A binder at this site on phenylpyruvate C-methyltransferase, from Gammaproteobacteria, faces a mixed surface. Aliphatic and aromatic side chains lie among amides, histidines and charged groups, so covering the nonpolar patches risks burying polar atoms without a partner. The binder is a 63-residue minibinder. All structures here are computer models, and every effect on binding is predicted from them rather than measured.

Target sequence: MNKQDNLDVAFSGNIISKAVMLAEHMNLFDHFDKNGRIVESELREHYKKKLSYVDAVITSLKDGGILTVVDGICQLQISVEEIKKKLPIFKLWLYAYRDLLSKQEEIFDGNYNVLPYDGASVAKYSAEIGGYFIDKHMENIFSQLDISGTLCDMGCGAGLRLINICRQFGFNGIGMDINANAIELANKNLRETYSGASEIKFKQQDVTIINEINPSVEAILFTFFTHHIEPNERLEKLFNDYRNLFPNLKFIILFDTVTNEKGNSINNIFARGFDYIHRLQGLVPRTRADYMEIFERSCLNVIEEIVLEVDNSYVWLCKVN

Starting binder sequence: MKDYSKYSQFFLYRAYVAREQGDTKNLNKLLKERGMSPEEFEEFYEENKEAMAEPDYGAPFSF

Co-folded model of the target and the binder:
Amino acid sequence: MNKQDNLDVAFSGNIISKAVMLAEHMNLFDHFDKNGRIVESELREHYKKKLSYVDAVITSLKDGGILTVVDGICQLQISVEEIKKKLPIFKLWLYAYRDLLSKQEEIFDGNYNVLPYDGASVAKYSAEIGGYFIDKHMENIFSQLDISGTLCDMGCGAGLRLINICRQFGFNGIGMDINANAIELANKNLRETYSGASEIKFKQQDVTIINEINPSVEAILFTFFTHHIEPNERLEKLFNDYRNLFPNLKFIILFDTVTNEKGNSINNIFARGFDYIHRLQGLVPRTRADYMEIFERSCLNVIEEIVLEVDNSYVWLCKVN
Amino acid sequence: MKDYSKYSQFFLYRAYVAREQGDTKNLNKLLKERGMSPEEFEEFYEENKEAMAEPDYGAPFSF
């Protein structure tokens, strides 16, 4: 009725987001049928000792237009499937980084030098985002690579991505990660899940300071990693160093998220979290134009660009010239 | 209270790992590239090494 104040919208969005995350923790969305409906009295019966929490969540979801209640029937205004796809994004930026966000004033004041976050939650929700929006593109990309040598996964984490690619396409694999525990997990996963003919190795390695020449490497994969390598000139130098380290390198495959100079729309919840959190961490995210310039200066020919369903995110298949 | 905010969290972590590995050559290379003196880094390290020792859970993406 009255003109909407943008500060009121921001405050309300914060509370509604907390209600969405509590609803997921309560398994509230799991009680709705395939059409997004449940009888209100039936929903309340699931939580009879906890009705004040149910009331808090339902009221906030109604206020946010996520849910209506008409004639005693609760109706979700967005499908359970769509809610479940978006929830990992909420949990990544708002939950996994809750300690960073709660400390942002102290960080600004210089009272924190190692920024806090929940690493287990980052791993969990980044994997869920991958499952919904990212992993499906790996088959398309790697099925078109004509290589007989080694794929090197830069920042391989627990190694499951590289293992799956090598199993499916028969490439040899090298996974590198700076974290020793990630490599321990990757070796465990290799022992437990891999029976293919191709050789896969995992190595603890800072990928920005590799000093061993390896002629077997024909392709390099980065997945949401290169935004950590700044400024642009340092990423350009890294690609040049790789040409010398990997004399048979043919392809660089790069997944990353960019910032939009014109800002983010309200629907770009991944990009909003990415941009704010990274800036608090002291990084300035690149634009798409920044990446195109880096590729040009690095003599990398972009032979395919895929726009991902994750906001402001791309895959670039680059041929090394 | 020292202000390390001009250094990215990723750079500081890489320097921390090199220090933990005893890799003096690569540590000095990393510090030189970012204009951080060995003395400044040792001060950061001694103040923050416990915070940087957090477990890694093998995240598939470095968001």

The first mutant combines Q9->V and G58->I. Binder Q9 hydrogen-bonds to the backbone of target N113 and L115, while binder G58 makes a backbone hydrogen bond with target A158. The pair is predicted to be severely damaging, and no reliable binding mode emerges. Valine cannot replace the amide's bonds, and isoleucine may crowd a close backbone approach, so either could be responsible.

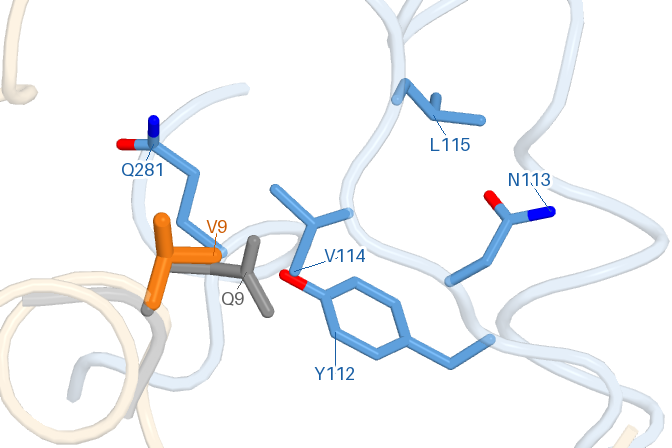
Q9->V beside target N113, V114 and L115, with the old side chain gray, the new one orange and target residues blue. The close-ups each come from a single predicted structure, whose polar contacts are dashed; the discussion ignores those that don't recur across predictions.

F10->T and F61->H alter two binder rings. F10 lies against target F225 and H228, and F61 against a patch that includes target I134, T223 and F224. A strongly deleterious effect is predicted, with the binder's placement left uncertain. Both substitutions trade hydrophobic surface for polarity, a plausible cost that cannot be divided between them.

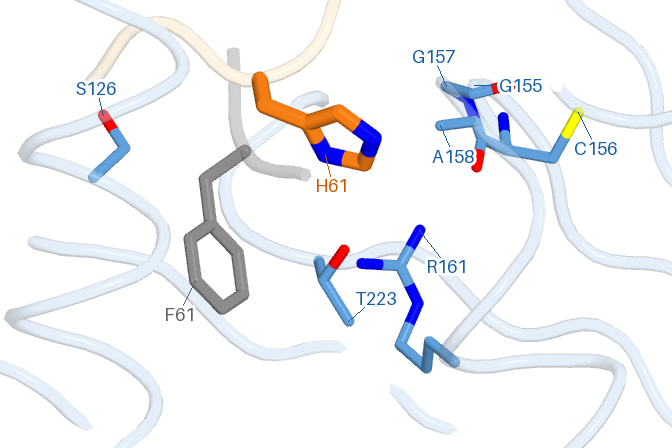
F61->H near target S126, R161 and T223.

P60->A and S62->N fall in the binder's fourth helix. P60 touches target S126 and A127 and bonds through its backbone to target R161; S62 touches target F225, with backbone bonds to target H227 and H228. This mutant is predicted to be advantageous and becomes the best design so far. The pose shifts: binder A60 only grazes the target, N62 meets target A123 and A127 and bonds through its backbone to target S126, and binder P55 gains target N179 and N181. Removing proline may let the segment settle differently, though neither substitution is tested alone.

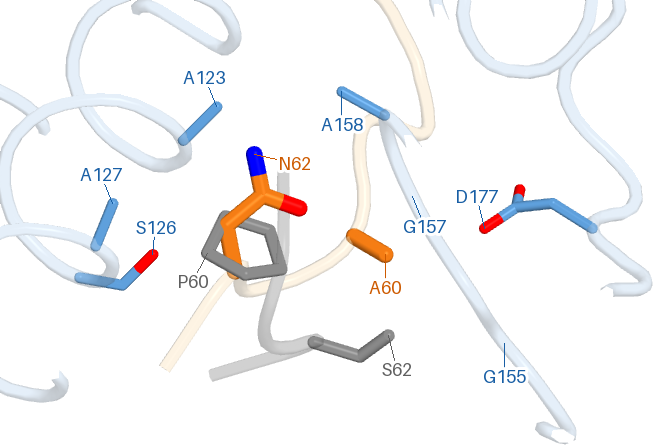
P60->A and S62->N near target A123, S126 and D177, with the old binder laid onto the new pose.

R14->N comes with D23->F. Binder R14 touches target I178, forms a salt bridge with target D206 and hydrogen-bonds to target T208, whereas binder D23 has no lasting contact. The prediction is heavily damaging, and the model cannot place the binder with confidence. Asparagine may be too short to reach those partners, or an exposed phenylalanine may disturb the binder's loop.

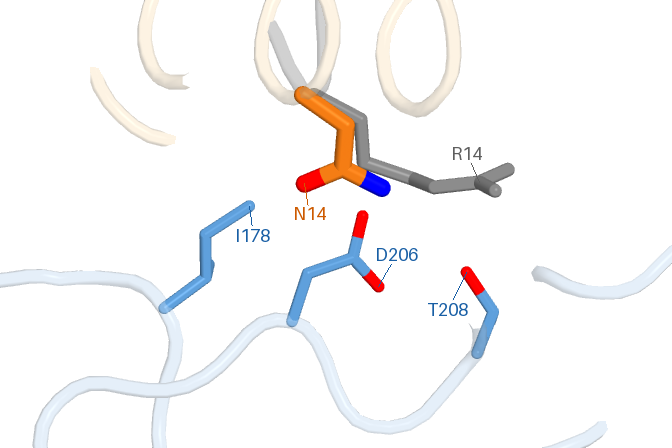
R14->N near target I178, D206 and T208, with the mutant laid onto the earlier design's pose.

F10->L and L12->F exchange residue types within the first helix. Binder F10 now contacts target F225, H228 and I229, and binder L12 brushes target N113. The exchange is predicted to be deleterious. L10 retains only target H228, and F12 finds no steady partner, suggesting that a ring serves the interface better at position 10.

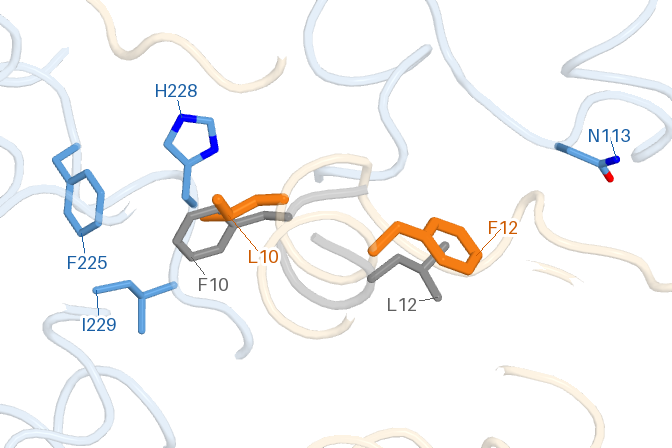
F10->L and L12->F with target N113, F225, H228 and I229.

D3->E changes a binder residue with no steady target contact, and P55->T changes one that touches target N181 and bonds through its backbone to target N179. Together they are predicted to be neutral, and neither is kept. E3 stays free and T55 skims target Y117. Binder N48 gains a hydrogen bond to target N113, which perhaps helps offset the lost contacts.

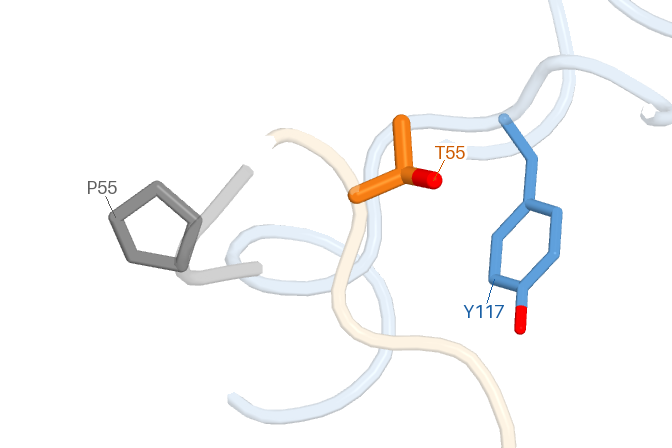
P55->T near target Y117, with the old binder laid onto the new pose.

In the mutant with M1->L and A60->Y, the starting points are binder M1 against target N113 and binder A60 lightly touching target A123, G155 and D177. It is predicted to be damaging. The pose moves, L1 meets target N111, and Y60 makes only glancing contact with target A123. Binder P55 also loses its bond to target N179, so the large ring may displace the segment while gaining little itself.

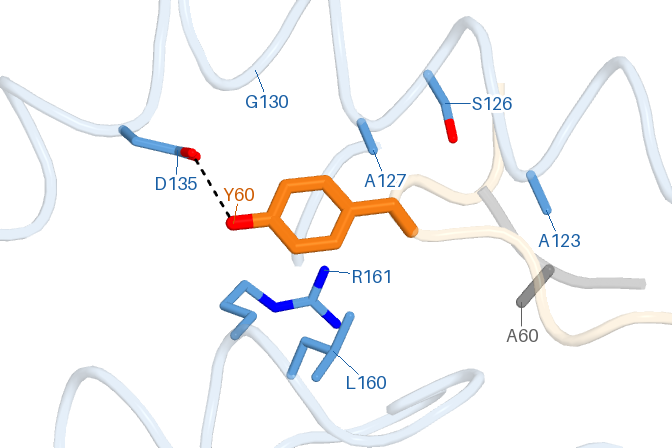
A60->Y near target A123, S126 and R161, with the old binder laid onto the new pose.

S8->A accompanies F63->D. Binder S8 grazes target E230, while the terminal F63 sits among target L92, S126, I129, F224 and F270. The predicted effect is deleterious. A8 keeps the same faint contact, and D63 leaves the largely hydrophobic cluster for a hydrogen bond to target Y97. That bond probably does not repay the lost packing and the cost of desolvating a carboxylate.

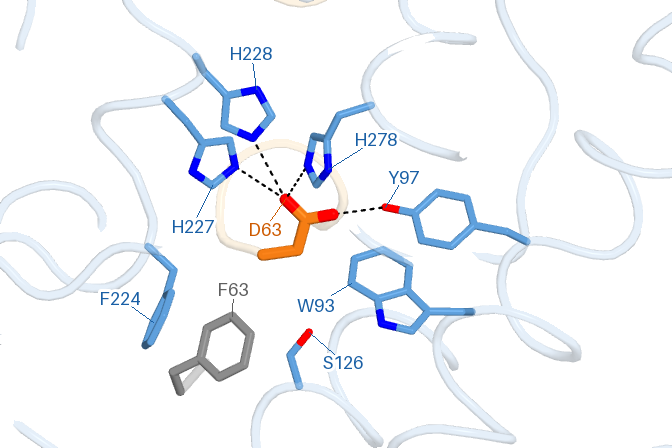
F63->D near target W93, Y97 and F224, with the old binder laid onto the new pose.

R14->Q stands alone, replacing the binder arginine that contacts target I178, D206 and T208. It is predicted to be beneficial and joins the best design so far. Q14 still touches target I178 and hydrogen-bonds to both D206 and T208, so the salt bridge is dispensable. Glutamine seems to supply enough reach with less flexibility to restrain. It is one methylene longer than asparagine, which could explain the contrast with R14->N, although that mutant also carries D23->F.

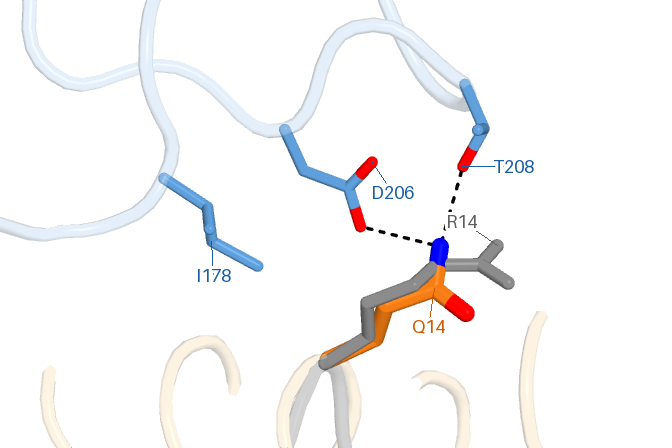
R14->Q with target I178, D206 and T208.

Y57->F and F63->V each trim an aromatic side chain. Binder Y57 touches target V114, with a backbone bond to target N179, and binder F63 occupies the cluster around target L92 and F270. The combination is predicted to be advantageous, and both are carried forward. F57 contacts target V114 and Y117, its backbone now bonding to the latter. V63 rests against target W93 and makes backbone bonds with target F224, H227, H228 and H278. A smaller nonpolar side chain may let the chain end reach these polar partners, but the credit belongs to the pair.

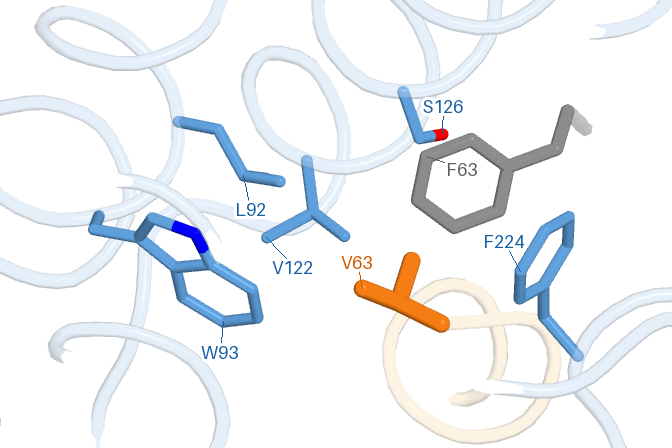
F63->V near target L92, W93 and F224, with the old binder laid onto the new pose.

A60->L enlarges a binder residue that now touches target Y117 and bonds through its backbone to target H228. This single substitution is predicted to be damaging. L60 contacts target V122 instead, binder A59 loses that same partner, and binder F57 loses its bond to target Y117. As with tyrosine, extra bulk here appears to unseat the neighbours.

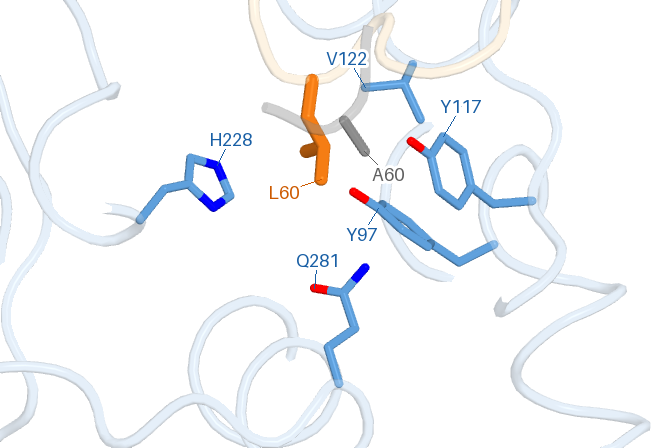
A60->L among target Y117, V122 and H228.

M1->H replaces the binder's first residue, which lies against target N111 and N113. It is predicted to be tolerated, with no clear gain, and is not adopted. H1 makes no persistent contact, implying that methionine contributes little there.

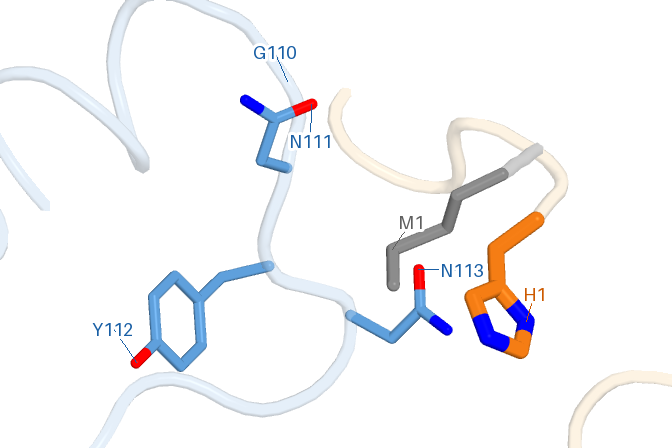
M1->H near target N111 and N113.

Q9->N shortens the binder amide that bonds to the backbone of target N113 and L115, and V63->F restores the ring at the position next to target W93. The predicted result is severely deleterious. The pose shifts, and N9 only brushes target V114 and Q281. F63 returns to its old cluster, giving up valine's backbone bonds, and binder F57 loses target Y117. Both ends of the interface are disturbed, and both may contribute.

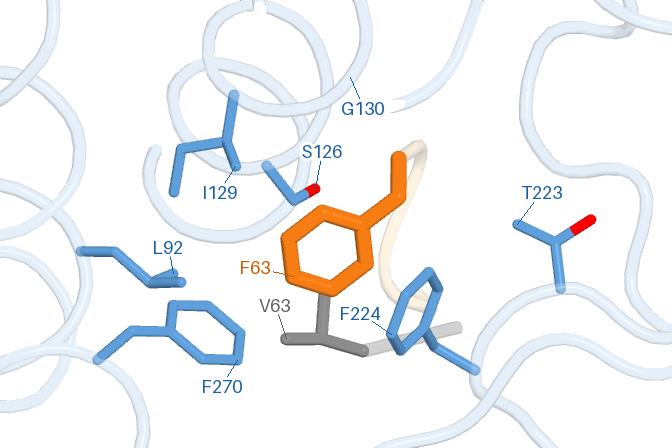
V63->F near target L92, I129, F224 and F270, with the old binder laid onto the new pose.

N48->F and F61->W add bulk where binder N48 touches target V114 and binder F61 touches target H228. This mutant is predicted to be damaging. F48 spreads across target Y112, N113 and V114, and W61 adds target F225, but binder F44 and P55 lose contacts. The larger rings may gain their local packing at the expense of the overall fit.

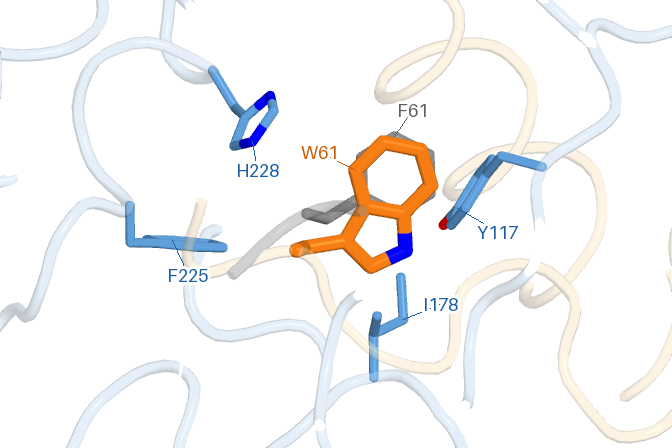
F61->W with target Y117, F225 and H228.

N26->D puts a charge on the binder residue lying against target I209. On its own it is predicted to be strongly deleterious. D26 keeps that contact, while binder F57 loses its bond to target Y117 and binder A59 loses target V122 and A123. A carboxylate beside a hydrophobic side chain may be costly, though the local contacts do not explain so large an effect.

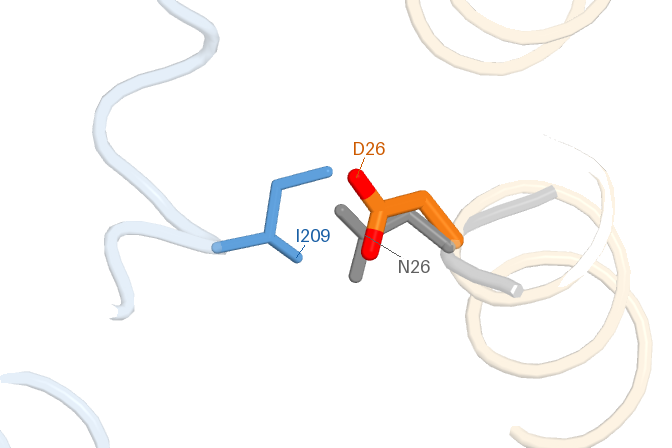
N26->D beside target I209.

N26->D is also paired with N62->L, altering the binder residues that respectively touch target I209 and hydrogen-bond to target D177. The pair is predicted to be damaging relative to the best design so far, though less so than N26->D alone. D26 stays on target I209, and L62 trades the hydrogen bond for contact with target A123. Binder Q9 gains target Q281, which may soften the loss, so leucine itself cannot be judged harmful.

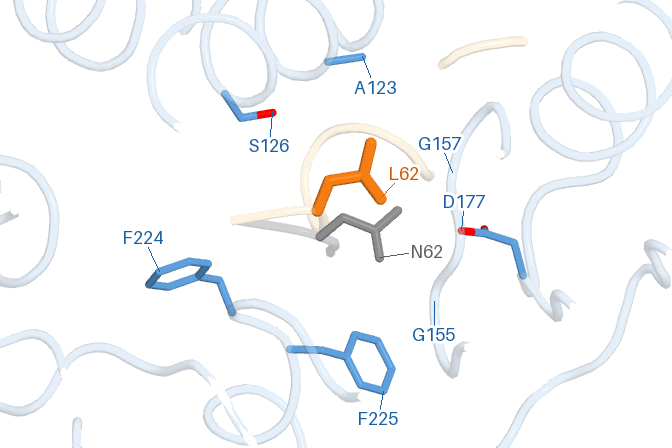
N62->L near target A123, S126 and D177.

Y4->F and Y13->H change two binder tyrosines. Y4 touches target N113, and Y13 lies against target I178 while hydrogen-bonding to target N179. The predicted damage is large, with no dependable complex modelled. The shorter histidine may fail to serve both partners of Y13, but the loss of the Y4 hydroxyl could also matter.

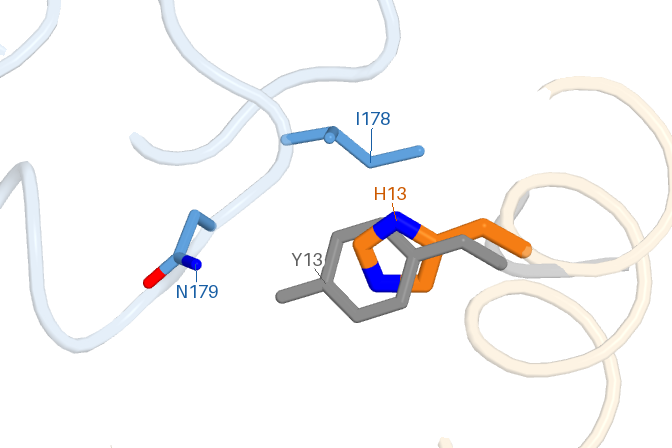
Y13->H beside target I178 and N179.

The best design overall carries R14->Q, Y57->F, P60->A, S62->N and F63->V. It is predicted to bind far better than the starting design, and its interface is modelled with confidence.

Final binder sequence: MKDYSKYSQFFLYQAYVAREQGDTKNLNKLLKERGMSPEEFEEFYEENKEAMAEPDFGAAFNV

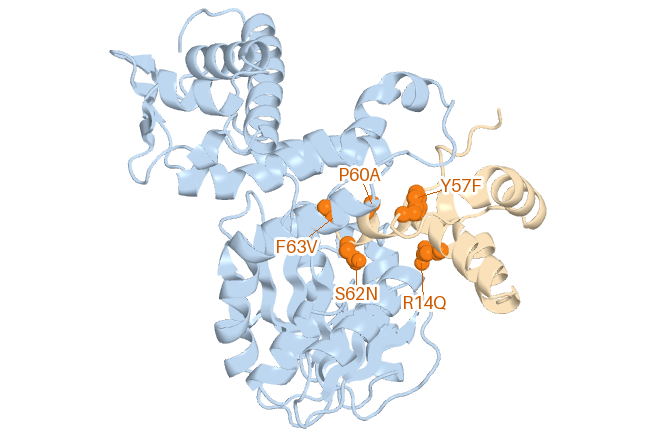
The whole final complex, with the target pale blue, the binder pale orange and the side chains that differ from the start as orange spheres.

The predictions favor a first helix that pairs glutamines with aromatic rings. Binder Q14 bridges target D206 and T208, and is the one gain traced to a single substitution. On evidence from paired substitutions, they also favor keeping binder Q9 for the backbone of target N113 and L115, F10 for target F225 and H228, and Y13 for target I178 and N179. Binder position 26 does better with a neutral amide than with aspartate beside target I209, while position 1 appears forgiving.

At the binder's other end, the models favor close fit and backbone hydrogen bonding: F57 against target V114 and Y117, a small residue at 60, F61 against target H228, and a compact nonpolar residue at 63 beside target W93. N62 supplies a bond to target D177, though its individual worth is unresolved. The changes to avoid are bulk at 60, shorter side chains at 9, negative charge at 26 or 63, and enlargements that win local contacts while dislodging the rest of the interface.